# Substitutions in an antibody Fv against the tRNA-binding domain of methionine–tRNA ligase

The binder covers a patch of strands and loops, mixing nonpolar and basic side chains, on the tRNA-binding domain of *Neisseria meningitidis* methionine–tRNA ligase. Every structure and binding outcome here is computed rather than measured.

Target: DFMKIDMRVAKVLNCEAVEGSTKLLKFDLDFGFEKRIIFSGIAASYPNPAELNGRMVIAVANFAPRKMAKFGVSEGMILSAATADGKLKLLDVDAGAQPGDKVG

Starting Fv: VH: QVQLVQSGAEVKKPGASVKVSCKASGYTFTDYFMHWVRQAPGQGLEWMGYIDPENGDTKYHQNFKDRVTMTRDTSISTAYMELSRLRSDDTAVYYCARSESNDPTLSEFDYWGQGTTVTVSS VL: DIVMSQSPSSLSASVGDRVTITCKSSQSIFVFQFALDLLAWYQQKPGKSPKLLIYWADLLESGVPDRFSGSGSGTDFTLTISSLQPEDFATYYCQQYYSGYTFGQGTKLEIK

HC and LC mark the binder's heavy and light chains, numbered sequentially rather than by an antibody scheme. Each candidate is built on and compared with the reference, the best design so far.

## HC Y32F + LC L59Y

Taken together, these substitutions appear binding-neutral in the prediction. LC Leu59, in CDR-L2, rests against target Ser21. Tyrosine adds a hydrogen bond there and reaches target Phe71, but neighboring packing against target Lys23 and Leu24 is lost, perhaps cancelling the gain. HC position 32 makes no stable contact either way. The starting design remains the reference.

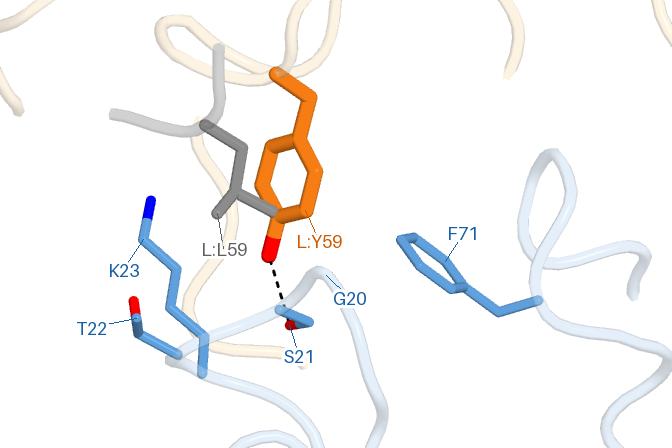
LC L59Y, with the old side chain gray, the new one orange, and target residues including Ser21 and Phe71 blue. Throughout, dashed lines are the polar contacts of just the one model drawn; the discussion ignores those that don't recur across predictions.

## HC D103N + LC D58T

For this candidate, predicted association is strongly disfavored relative to the reference. LC Asp58 in CDR-L2 forms a salt bridge with target Lys23, while HC Asp103 in CDR-H3 only grazes target Arg66. Removing two negative charges beside basic residues is a plausible cost, but the candidate cannot be placed reliably enough to confirm it.

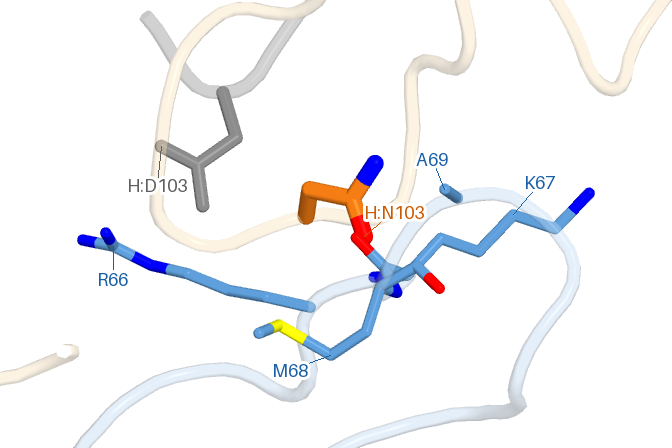
HC D103N, laid onto the earlier design's pose, near target Arg66, Lys67 and Met68.

## HC E100M + LC F32N

Carrying this pair, the binder is expected to attach about as firmly as before. Methionine at HC 100 keeps glutamate's contact with target Ala69 and adds target Lys70. In CDR-L1, asparagine gives up the packing of LC Phe32 against target Ala82 and Leu88. The effects may offset each other, and neither substitution is kept.

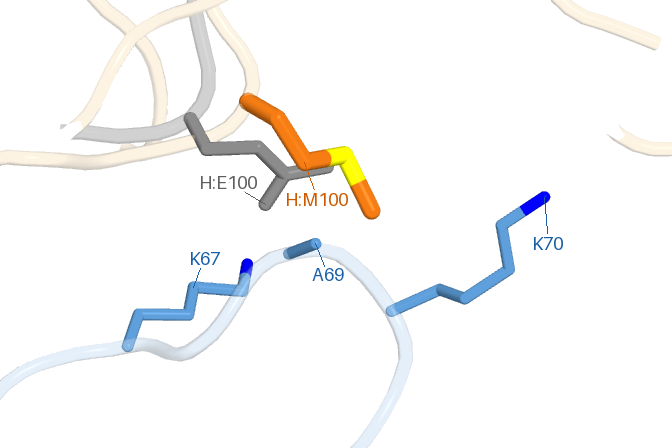
HC E100M beside target Lys67, Ala69 and Lys70.

## HC L106I + LC Q33Y

With these substitutions, the modelled hold on the target loosens. Tyrosine retains the contacts of LC Gln33 with target Phe63 and Met77 and adds target Arg66. HC Leu106 sits against target Met68, whereas isoleucine, branching closer to the backbone, only brushes it. Either substitution could be responsible.

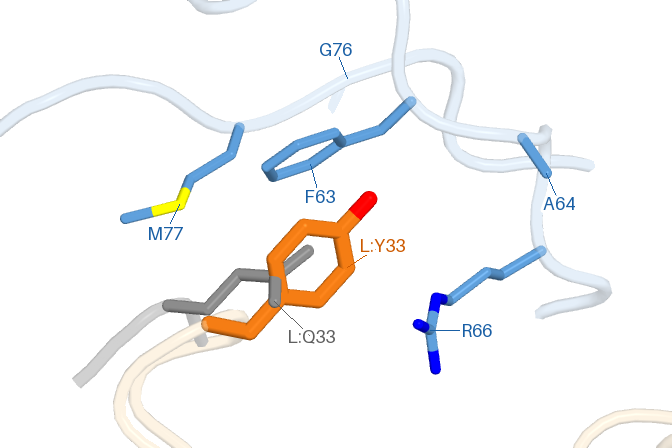
LC Q33Y among target Phe63, Arg66 and Met77.

## HC E100W + LC A35N

The predicted affinity of this candidate trails that of the reference. Beforehand, HC Glu100 touches target Ala69, and LC Ala35 nestles against target Gly41 and Leu88. Both replacements are larger, so crowding is possible, but there is no dependable pose to inspect.

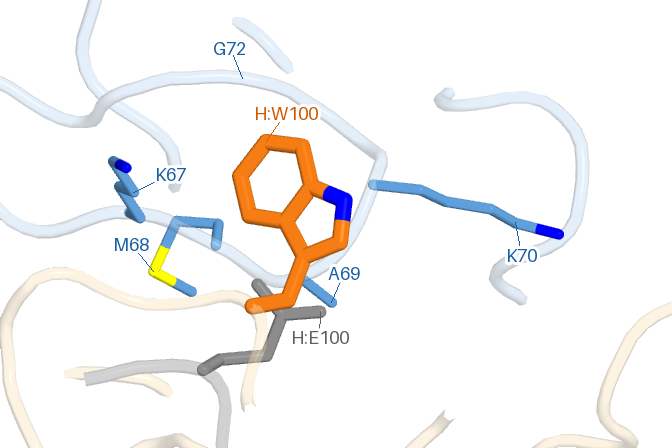
HC E100W near target Lys67, Met68, Ala69 and Lys70.

## HC Y32S + LC S62T

As a pair, these appear to disfavor binding in the model. HC position 32, in CDR-H1, has no persistent target contact as tyrosine or serine, and LC position 62 skims target Lys70 as serine or threonine. The contacts do not explain the decline.

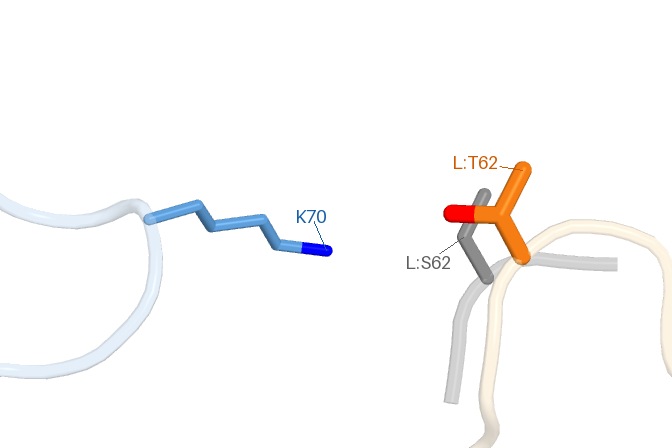
LC S62T beside target Lys70.

## HC Y32Q + LC L36E

Computed association is disfavored relative to the reference here, and no trustworthy pose emerges. LC Leu36 lies against target Lys23, so glutamate might seem a natural partner. However, lysine also has a long hydrocarbon stem, which leucine may suit better. Replacing HC Tyr32 could contribute too, despite its lack of stable contact.

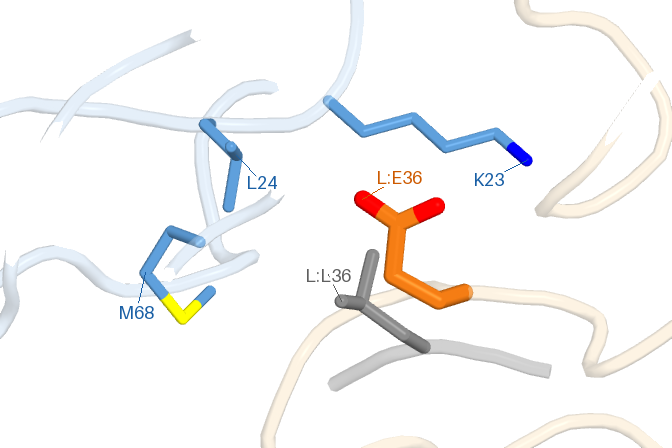
LC L36E near target Lys23, Leu24 and Met68.

## HC S101D + LC Y55Q

Carrying these substitutions, the binder is predicted to attach more firmly, and it becomes the reference. The framework residue LC Tyr55 lightly touches target Ala69, Lys70 and Phe71, while the slimmer glutamine brushes only Ala69. HC position 101 makes no lasting contact before or after.

Nearby contacts rearrange. LC Asp37 takes over the salt bridge to target Lys23 from LC Asp58, which now hydrogen-bonds to target Thr22, and LC Trp56 loses its packing against target Phe71. The benefit may therefore be indirect.

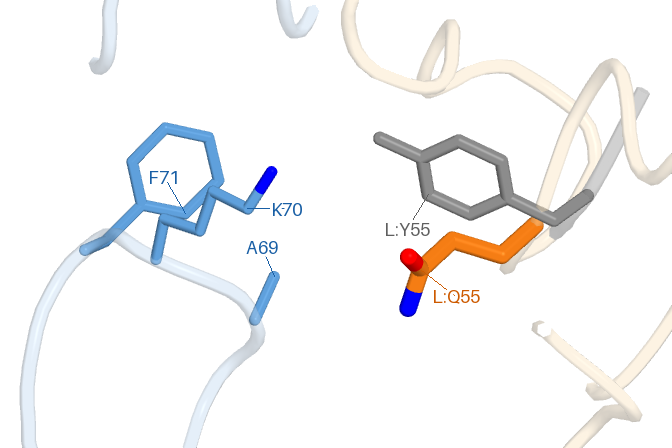
LC Y55Q beside target Ala69, Lys70 and Phe71.

## HC N102W + LC D58Y

With this pair, the predicted hold loosens sharply. In the reference, HC Asn102 leans on target Arg66, and LC Asp58 hydrogen-bonds to target Thr22 and the backbone of target Lys23. Large aromatics may fit these polar sites poorly, though the candidate's placement is too uncertain to tell.

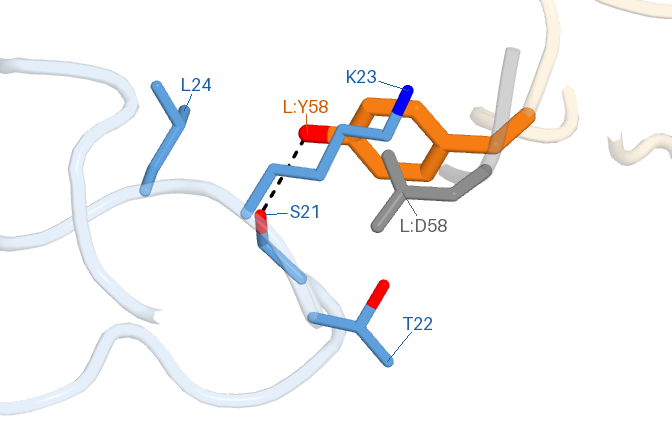
LC D58Y near target Ser21, Thr22, Lys23 and Leu24.

## HC L106G + LC F34M

The computed affinity conferred by this pair exceeds that of the reference, so both are carried forward. Methionine preserves what LC Phe34 provides: a backbone-to-backbone hydrogen bond with target Gly41 and packing against target Arg66 and Met68. HC Leu106 by now only grazes Arg66, whereas glycine hydrogen-bonds to it through the backbone, as does neighboring HC Thr105.

Target Lys67 gains a bond to the backbone of HC Asp31 and switches its salt bridge from HC Glu100 to HC Asp101, while LC Asp58 releases target Thr22. Glycine's flexibility may let CDR-H3 settle around the two basic residues, but its contribution cannot be separated from methionine's.

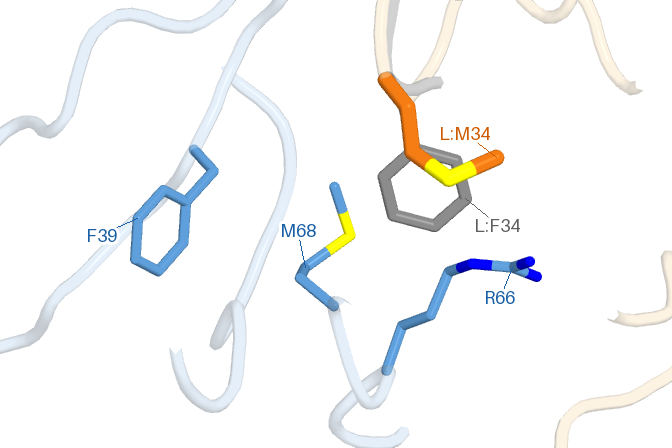
LC F34M among target Phe39, Arg66 and Met68.

## HC T105N + HC S107I

Together, these CDR-H3 substitutions appear to disfavor predicted binding heavily. HC Thr105 bonds to target Arg66 through both backbone and side chain, and asparagine keeps only the side-chain bond. Isoleucine loses the faint contact of HC Ser107 with that arginine. HC Asp31, Glu100 and Asn102 also lose interactions with target Lys67, suggesting a wider disturbance that renewed bonds to target Thr22 do not offset.

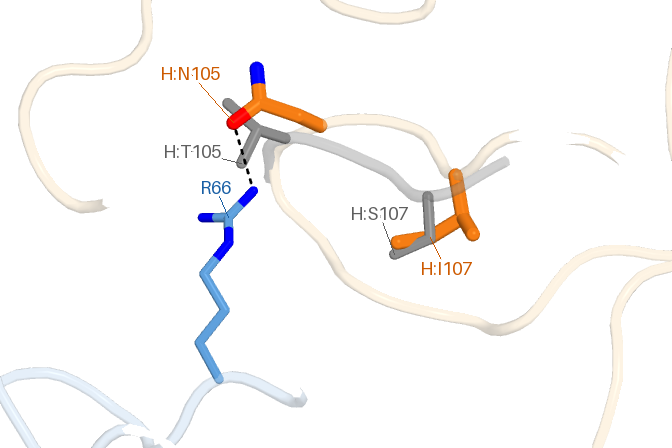
HC T105N + HC S107I beside target Arg66.

## LC Q55Y

For the binder carrying this reversion, modelled association is strongly disfavored. Yet tyrosine sits more closely against target Ala69 than glutamine does, and LC Phe32 and Trp56 gain contacts, so the contacts offer no explanation. Because the substitution stands alone, it does establish a predicted preference for LC Gln55 in this background.

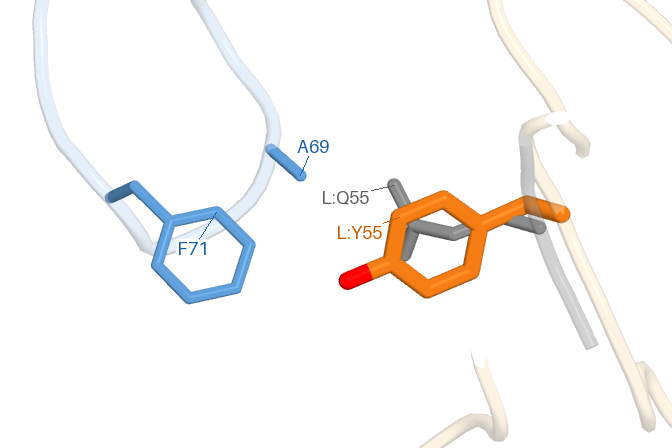
LC Q55Y beside target Ala69 and Phe71.

## LC V31D

Carrying LC V31D, the binder is expected to attach more firmly, and this candidate becomes the reference. Neither valine nor aspartate at this CDR-L1 position contacts the target consistently. Longer-range attraction to the basic patch, or an effect on loop shape, is plausible but remains an inference.

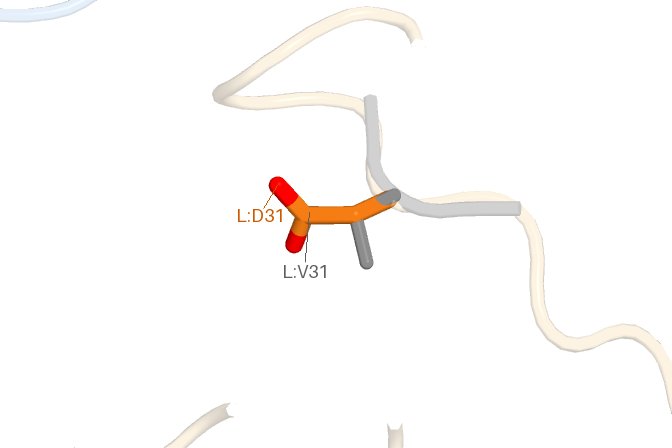
LC V31D, with no target residue close enough to be drawn.

## HC N102D + LC Q55Y

With these substitutions, the computed hold loosens greatly. HC Asn102 lies against target Arg66 and Lys67 and bonds to the latter's backbone. Aspartate, which lacks the amide's hydrogen-bond donor, loses those contacts. New salt bridges form elsewhere, but the backbones of HC Thr105 and Gly106 release Arg66. LC Tyr55 again meets target Ala69, and since that reversion is costly alone, the aspartate's share is unclear.

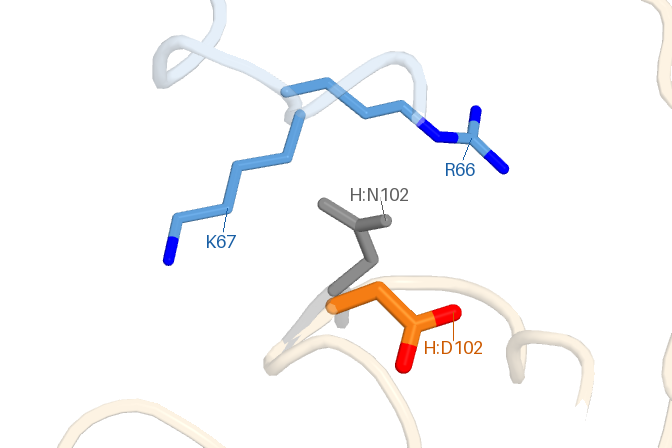
HC N102D beside target Arg66 and Lys67.

## LC F32Y + LC L36N

The predicted affinity of this candidate falls far behind that of the reference. Tyrosine at LC 32 leaves target Ala82 and Leu88 and merely skims target Met77. Asparagine at LC 36 trades packing against target Lys23 and Leu24 for a hydrogen bond to the lysine. LC Gln33 gains hydrogen bonds, but HC backbone bonds to target Arg66 and Lys67 disappear. A more polar CDR-L1 may shift how the whole Fv sits.

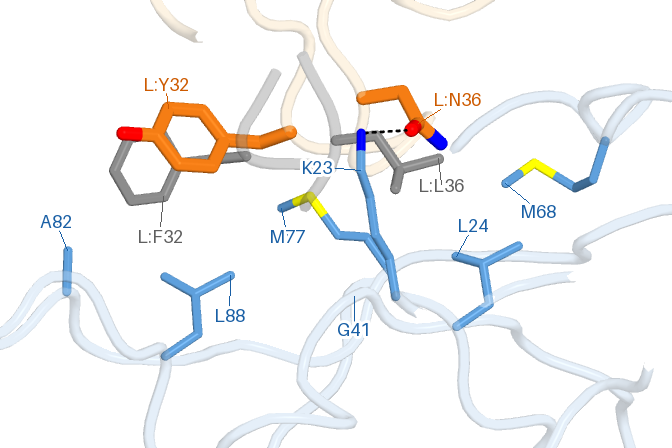
LC F32Y + LC L36N with target residues including Lys23, Leu24, Met77, Ala82 and Leu88.

## The resulting design

The best design combines HC S101D + HC L106G + LC V31D + LC F34M + LC Y55Q. It is predicted to bind far better than the start, with a confidently modelled interface.

Final Fv: VH: QVQLVQSGAEVKKPGASVKVSCKASGYTFTDYFMHWVRQAPGQGLEWMGYIDPENGDTKYHQNFKDRVTMTRDTSISTAYMELSRLRSDDTAVYYCARSEDNDPTGSEFDYWGQGTTVTVSS VL: DIVMSQSPSSLSASVGDRVTITCKSSQSIFDFQMALDLLAWYQQKPGKSPKLLIQWADLLESGVPDRFSGSGSGTDFTLTISSLQPEDFATYYCQQYYSGYTFGQGTKLEIK

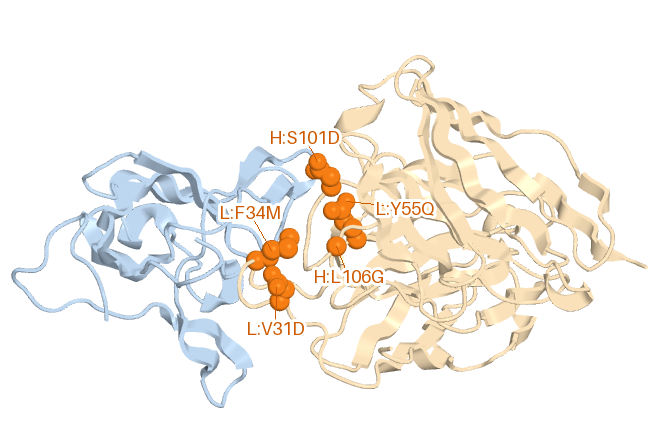
The whole final complex, with the target pale blue, the binder pale orange and side chains that differ from the start as orange spheres.

## What this target wants from a binder

The predictions favor a polar CDR-H3 around target Arg66 and Lys67. HC Asp101 supplies a negative charge, HC Asn102 an amide, and HC Thr105 and Gly106 backbone hydrogen bonds.

On the light chain, they favor mostly nonpolar packing: LC Phe32 against target Ala82 and Leu88, LC Met34 and Trp56 around target Met68, and LC Leu36 against target Lys23 and Leu24. Target Gly41 meets the backbone of LC Met34 and the small LC Ala35, while LC Asp58 pairs with target Lys23. Single substitutions support glutamine at LC 55 and aspartate at LC 31, although both make little or no contact.

The predictions argue against restoring LC Tyr55. On the less certain evidence of paired substitutions, they also discourage replacing LC Asp58, making LC position 36 polar, or disturbing the loop around HC Thr105. Added contacts alone are a poor guide, since several candidates gain hydrogen bonds or salt bridges while losing predicted affinity.